Designing a minibinder for a Cannabis sativa RNase H domain protein

The target is an RNase H type-1 domain-containing protein from Cannabis sativa, possibly just one domain of it.

Target sequence: MGDISKSNCWRKPDEYTVKVNVDGATFEAHQKFGFGCVARDHHGKLIEANSESRWDCVSAEIAEVIGIKEALSWIKRKGWDRVVVESDALVVVQAINSSVHMPSQFGLLVENCRTIVASLNNVLISYVNRSANRAAHCVARGSYLLSGCIFNELNAPLSLCDIVKADAC

Starting binder, 75 residues: SYKITLDDIEEMIDIMKMALQYHQRVYKLSKKKSKITLEKIELLQILIDYFEKNKYKGEYEKLHRIFVKESKFIQ

Computed backbone of the complex, before any changes:
């Protein structure tokens, strides 16, 4: 019997690797969308998280791919050398990791992600179950009122701290 | 034509709770206590309490309007 419990749980990255979890959120009632990014070290400790929300009605997939694009740009600005990016948007992850050309808004965003990945030294983009992406989900949901906020161990909302602590066990 | 649901109200409450947690920690950590941050904390506390007490009364459009109006200050 394989270790099926690990496929449902967030897993610490390898030593010297930063793990970045990403999620998008749509706020249909308010014509907004947002996204959240959470970076953790090999101990599972919060390095930094951030979120953004924008006044626009987009599909969940568009919110997800925008979130990943912004996470990749963030990774580039931070200068982290070895990064695993995780998203629960399977279609988006598969699209970014392929070479398929798609003439659409989604396709243009995917191409932007591929370009940023190509400019980085050692970044992998992986799919995870929603149960392994709870920290990013929390930050994305909070983005409506906390756009542009940068979270660390000292100022992060306690609900995020609780998830990060639970994930590290 | 979008109709506000109870799930939307619960989402607004969760958003406000997370914002409250953040502003409370920022306020506690600051050397100079911001009056604006304190006002955001007080408003969020009032709104959460009001929404929790009223979420089952079926006045979702009223709660939505309050959330949108007050969010402009909190953001």
């Amino acid at each position: 019997m394989g270790d099926i419990s690990k496929s449902n749980c967030w897993r610490k990255p390898d030593e010297y690797t930063v793990k970045v979890n990403v999620d998008g959120a749509t706020f249909e009632a308010h014509q907004k969308f947002g996204f959240g990014c959470v970076a953790r070290d090999h101990h599972g400790k919060l390095i930094e998280a951030n979120s953004e929300s924008r006044w626009d009605c987009v599909s969940a997939e568009i919110a997800e791919v925008i979130g990943i694009k912004e996470a990749l740009s963030w990774i580039k600005r931070k200068g982290w050398d070895r990064v695993v990016v995780e998203s629960d948007a399977l279609v988006v992850v598969q699209a970014i990791n392929s070479s398929v050309h798609m003439p659409s808004q989604f396709g243009l965003l995917v191409e932007n992600c591929r370009t940023i990945v190509a400019s980085l030294n050692n970044v992998l983009i992986s799919y995870v179950n929603r149960s392994a992406n709870r920290a990013a989900h929390c930050v994305a949901r909070g983005s409506y009122l906390l756009s542009g906020c940068i979270f660390n161990e000292l100022n992060a909302p306690l609900s995020l701290c609780d998830i990060v602590k639970a994930d590290a066990c | 034509s979008y109709k506000i649901t109870l799930d939307d109200i619960e989402e607004m409450i969760d958003i406000m709770k997370m914002a409250l947690q953040y502003h409370q920690r920022v306020y506690k950590l600051s050397k100079k206590k911001s009056k604006i941050t304190l006002e955001k904390i007080e408003l969020l506390q009032i709104l959460i309490d009001y929404f929790e007490k009223n979420k089952y009364k079926g006045e979702y459009e009223k709660l939505h309007r309050i959330f949108v109006k007050e969010s402009k200050f909190i953001q």

All structures and effects on binding here are computed, not measured, and reflect a prediction model's judgment of the interface.

The binder meets the target with helices 1 and 3. Along helix 1, I15, M18, A19 and Y22 cover a largely hydrophobic surface that includes target F27, L145, L146 and F151, while binder Q21, R25 and L29 follow the target segment from E153 to S159. On helix 3, H64 and F67 rest against target H30. Each variant is made from, and compared with, the best design so far, called the reference.

1. Q21E/R25M changes two hydrogen-bonding residues: Q21 bonds to target L158 and S159, and R25 to the backbone of target E153, L154 and A156. The pair is predicted to weaken binding greatly. E21 keeps its backbone bonds, but M25 only touches target N155. Methionine cannot donate hydrogen bonds as arginine does, which probably contributes.

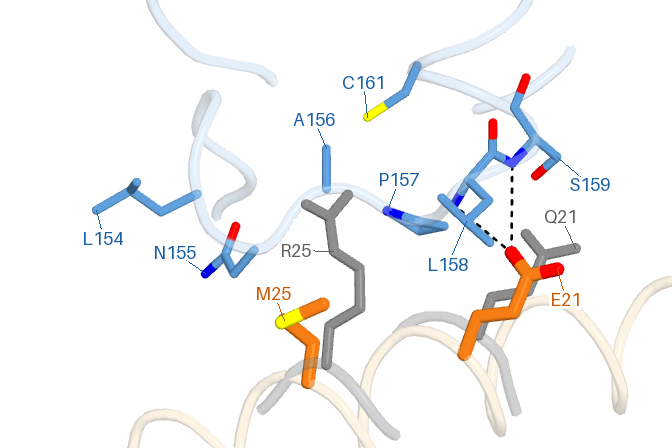
Q21E/R25M beside target L154 to S159, with old side chains gray, new ones orange and target residues blue. These views use one predicted model apiece and draw its polar contacts as dashes; the discussion ignores those that don't recur across predictions.

2. Q21P/R25E replaces the same two partners of the target's E153 to S159 segment. Predicted binding is far weaker, and the binder cannot be placed reliably. Proline may distort helix 1, and glutamate is a poor partner for backbone carbonyls.

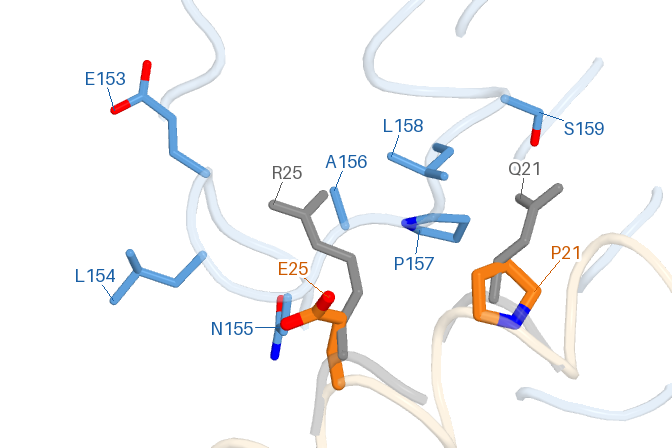
Q21P/R25E beside target E153 to S159.

3. Q21E/Q45E/I74L/Q75M revisits Q21 and alters Q45, which has no steady target contact, plus I74 and Q75, both against target L145. This is predicted to strengthen binding, and it becomes the reference. E21 retains glutamine's hydrogen bonds and also nestles against target L158 and S159. L74 stays on target L145, while M75 reaches target W55 and Y144. The added packing may help, though no swap is isolated. Since E21 is tolerated here, R25M looks like the problem in variant 1.

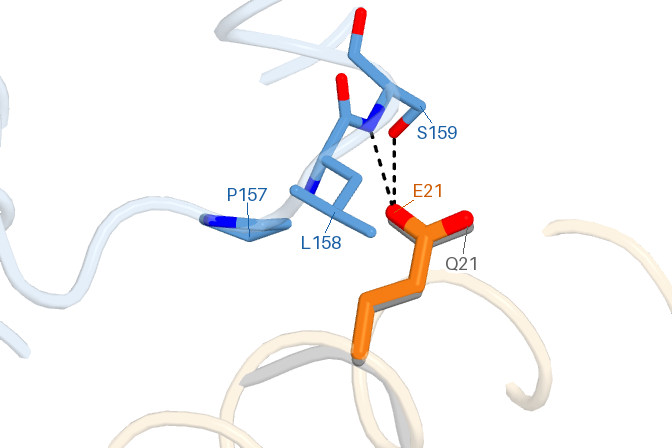
Q21E with target P157, L158 and S159.

4. In H23F/L63F, the old H23 grazes target L146 and L63 has no lasting target contact. The swaps are predicted to be harmless but bring no gain, so they are not kept. F23 settles on target L146 as binder M18 loses it, perhaps an even trade.

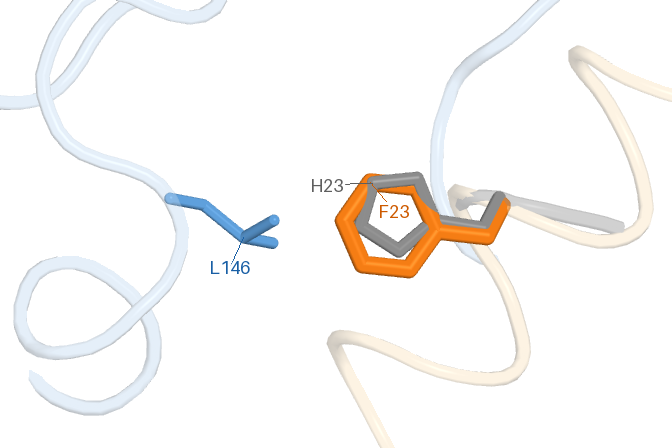
H23F with target L146.

5. H23Y/L29W puts aromatic rings in place of H23, near target L146, and L29, which leans on target L154 and N155. Predicted binding is about unchanged, and the reference stands. Y23 takes over target L146 from binder M18, and W29 touches only target L154. The extra bulk seems merely to rearrange contacts.

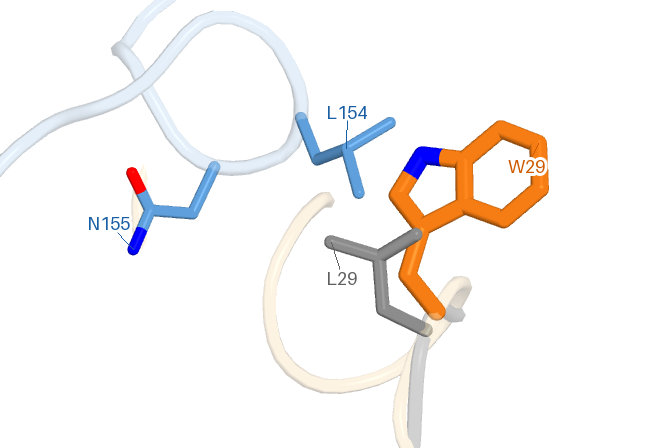
L29W with target L154 and N155.

6. I4L/E21P/R25Q/L74W alters the hydrogen-bonding pair, along with I4, which brushes target A29, and L74, on target L145. The set is predicted to be very harmful, and no dependable binding arrangement emerges. As in variant 2, a helix proline and the missing arginine are plausible causes.

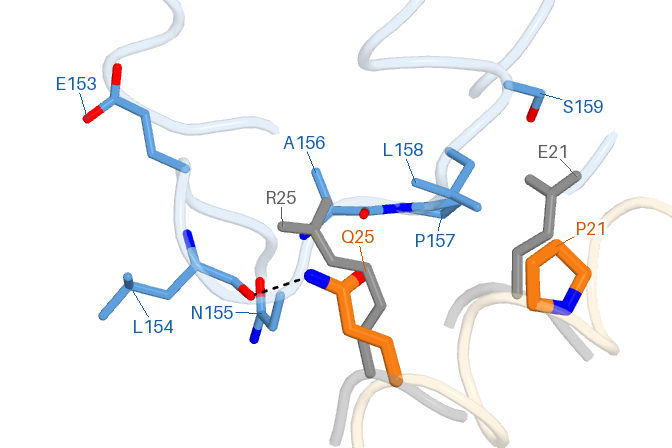
E21P/R25Q beside target E153 to S159.

7. E11K/H64K/F67Y/M75F replaces E11 (on target F27), H64 (hydrogen-bonded to target A29 and H30), F67 (on target H30 and Y144) and M75 (on target W55 and Y144). Binding is predicted to weaken sharply. The binder's placement is too uncertain for contacts to explain why.

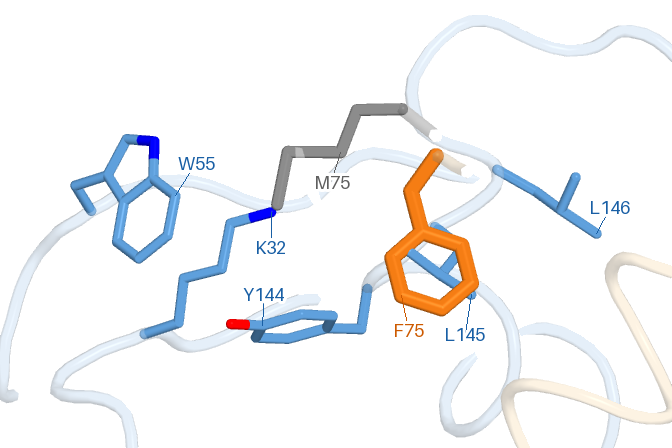
M75F laid onto the reference's pose, near target K32, W55, Y144 and L145.

8. I15V/V26A shortens I15, which lies against target F27, Y144 and L145, and V26, which skims target N155. This is predicted to weaken binding. V15 no longer reaches target F27, and A26 has no steady partner. Poorer filling of the hydrophobic patch is a likely reason.

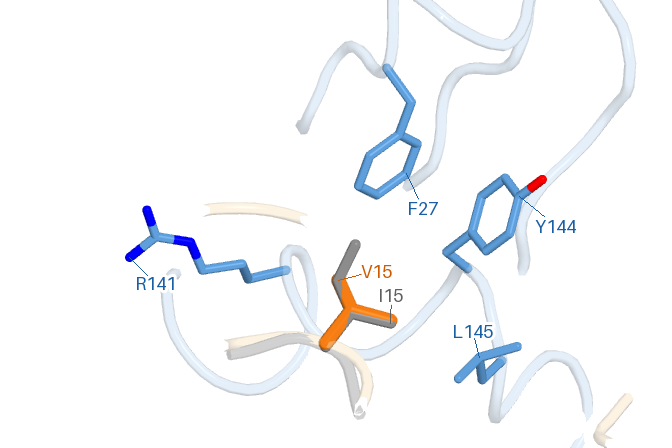
I15V with target F27, Y144 and L145.

9. Y2E/R25Y/F67M changes Y2, on target E28 and A29, the backbone-bonding R25, and F67, on target H30 and Y144. The prediction is much weaker binding. E2 loses contact, Y25 touches only target N155, and M67 shifts to target Y144 and L145. Among other rearrangements, binder D14 loses its salt bridge to target R141. Arginine's lost hydrogen bonds are again a suspect.

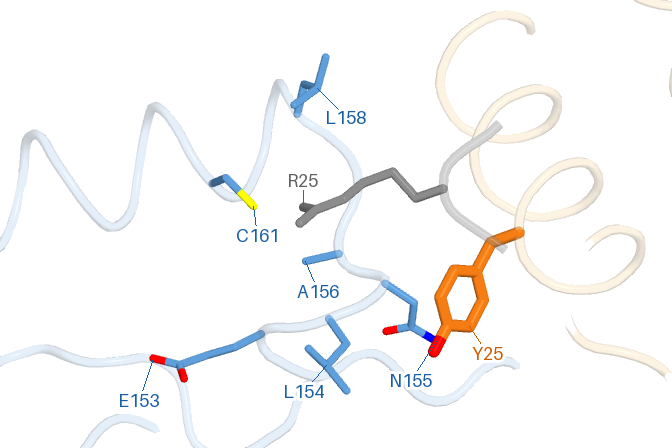
R25Y with target E153 to A156 and L158.

10. M12I/E21L/M75E replaces M12, on target H30, E21, bonded to target L158 and S159, and M75, on target W55 and Y144. Together they are predicted to be very harmful. I12 holds its contact and E75 forms a salt bridge with target K32, but L21 hardly reaches the target. Leucine's inability to accept hydrogen bonds may account for much of the loss.

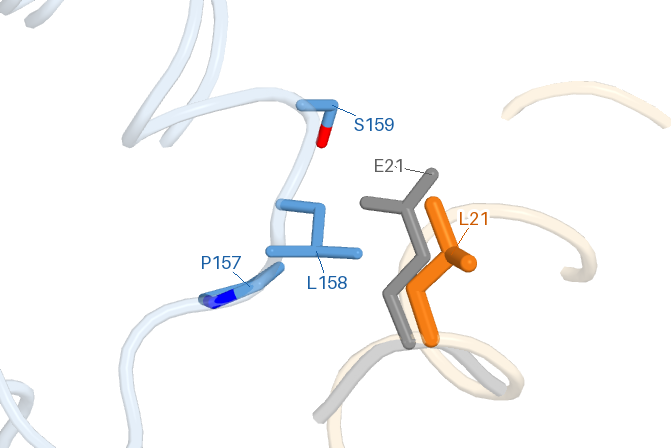
E21L with target P157, L158 and S159.

11. R25M/H64Y/M75V alters the backbone-bonding R25, H64 at target A29 and H30, and M75 at target W55 and Y144. Predicted binding weakens greatly. Y64 keeps the bond to target A29 and V75 moves to target L145. M25 makes none of arginine's bonds, and binder D14's salt bridge disappears. The echo of variant 1 points toward R25M.

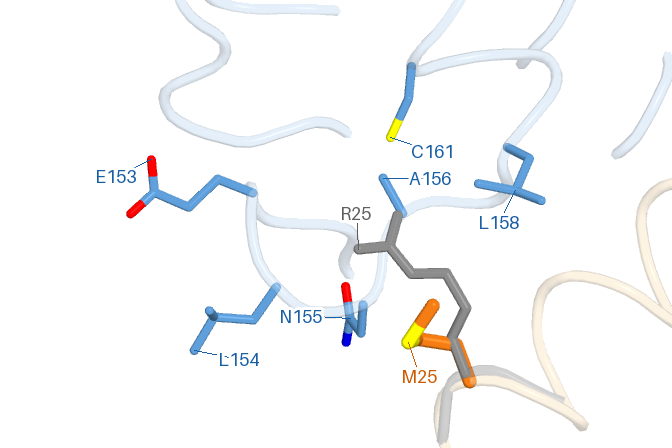
R25M with target E153 to A156 and L158.

12. Y2K/M18F/S71A/M75Q changes Y2 (on target E28 and A29), M18 (among target C138, G142, L146, F151 and P157), S71 (grazing target Y144 and L145) and M75 (on target W55 and Y144). The combination is predicted to be neutral and is not kept. F18 exchanges target F151 for V139, K2 loses contact, A71 remains marginal, and Q75 meets target L145. These positions may be tolerant, or gains and losses may cancel.

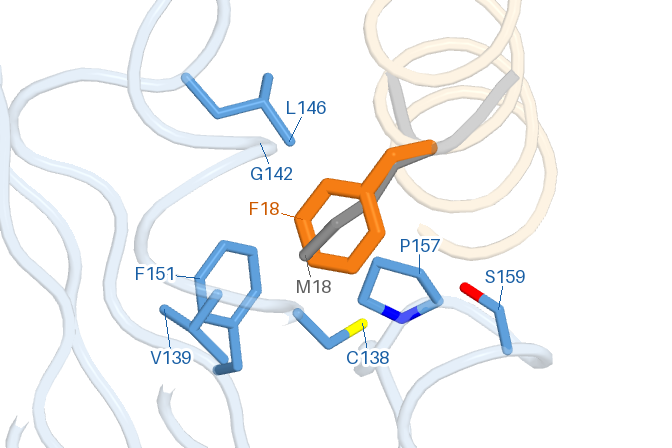
M18F with target C138, V139, G142, L146, F151 and P157.

13. L29N/H64F replaces L29, against target L154 and N155, and H64, hydrogen-bonded to target A29 and H30. The pair is predicted to be helpful, and both swaps enter the reference. N29 gains a hydrogen bond to the backbone of target L154, while F64 lies against target A29 and H30 without histidine's bonds. Either the new polar contact or the ring's packing could be responsible.

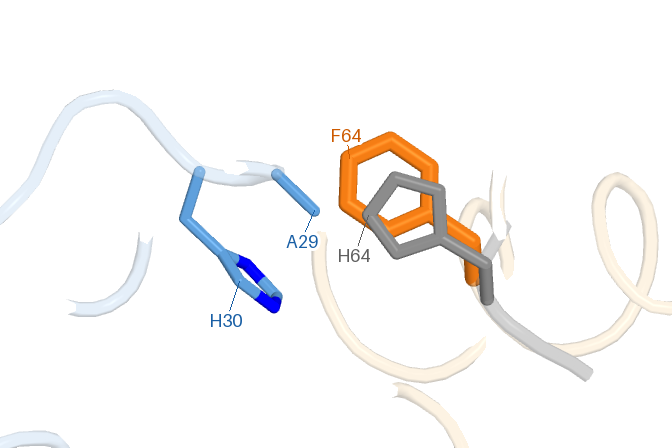
H64F with target A29 and H30.

14. I46E/V68T/S71N changes I46, with no steady target contact, and V68 and S71, which both brush target Y144. Binding is predicted to strengthen, making this the reference. N71 now rests on target Y144 and hydrogen-bonds to it, whereas E46 and T68 add no contacts. Asparagine's longer reach is the likeliest explanation, though it is not tested alone.

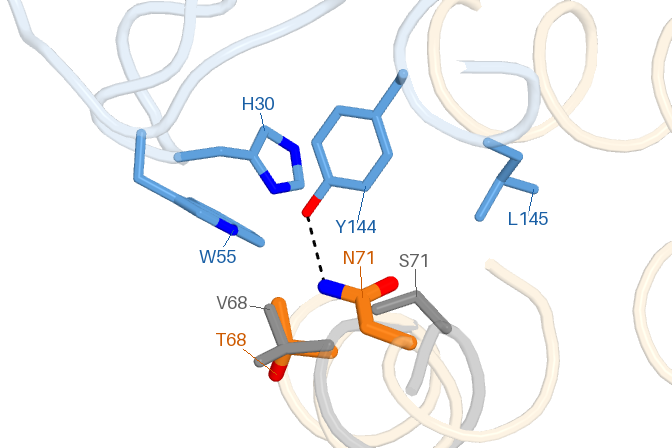
V68T/S71N with target H30, W55, Y144 and L145.

15. Y2E/I15Q replaces Y2, on target E28 and A29, and I15, on target F27, Y144 and L145. It is predicted to be very harmful. E2 has no steady partner, and Q15 retains only target Y144. Because variant 12 tolerates losing Y2's contacts, a polar amide in the hydrophobic patch seems the larger problem, although E2 might also repel target E28.

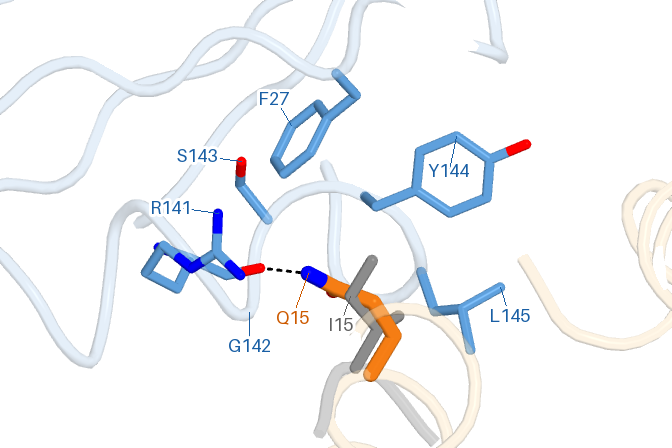
I15Q with target F27, Y144 and L145.

16. D8L/H23M/N71D/L74F alters N71, bonded to target Y144, and D8, H23 and L74, which lightly touch target A29, L146 and L145 respectively. Much weaker binding is predicted. Yet D71 keeps the hydrogen bond, and L8 and F74 make fuller contact. Binder R25 loses its packing against target L154, and binder M75 against target L145, but the contacts do not clearly explain so large a drop.

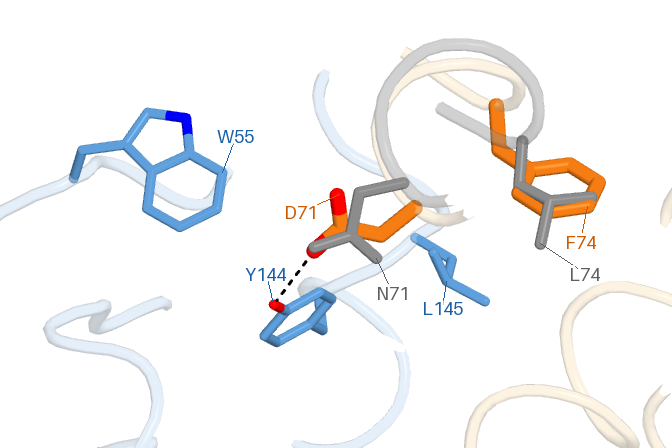
N71D/L74F with target W55, Y144 and L145.

17. I15Q/E21I changes I15, in the patch around target F27, and E21, bonded to target L158 and S159. The swaps are predicted to weaken binding severely, leaving no trustworthy model of the complex. A polar group at a hydrophobic site and a hydrocarbon at a hydrogen-bonding site probably both fit poorly.

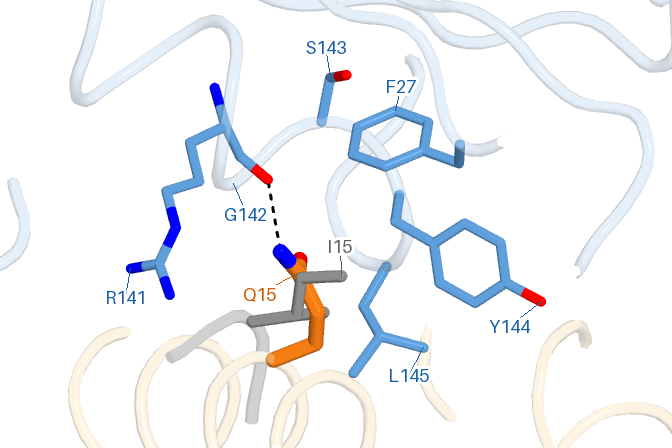
I15Q with target F27 and R141 to L145.

The best design is variant 14, which carries Q21E/L29N/Q45E/I46E/H64F/V68T/S71N/I74L/Q75M. It is predicted to bind far more strongly than the start, with a confidently modelled interface.

Final sequence: SYKITLDDIEEMIDIMKMALEYHQRVYKNSKKKSKITLEKIELLEELIDYFEKNKYKGEYEKLFRIFTKENKFLM

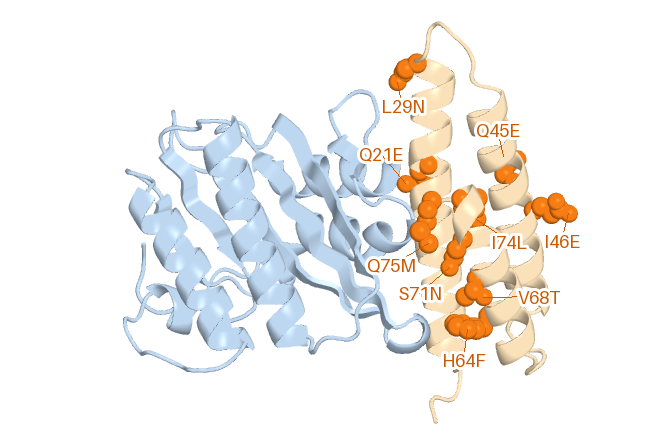
The final complex, with the target pale blue, the binder pale orange and side chains that differ from the start as orange spheres.

The predictions favor a binder whose helix 1 hydrogen-bonds to the target backbone from E153 to S159, with arginine at 25 and glutamate or glutamine at 21. Beside them, they favor hydrophobic cover: isoleucine at binder position 15, long enough to reach target F27, and methionine or possibly phenylalanine at 18, with A19 and Y22 left unvaried throughout. On helix 3, the favored design sets F64 and F67 against target H30 and bonds N71 to target Y144. Binder N29, F64, N71 and M75 each arrive with other swaps, so their individual value is uncertain.

The predictions argue against replacing binder R25, putting proline or an aliphatic residue at 21, or making position 15 smaller or polar. Extra aromatic bulk at binder positions 23 and 29 brings no predicted gain.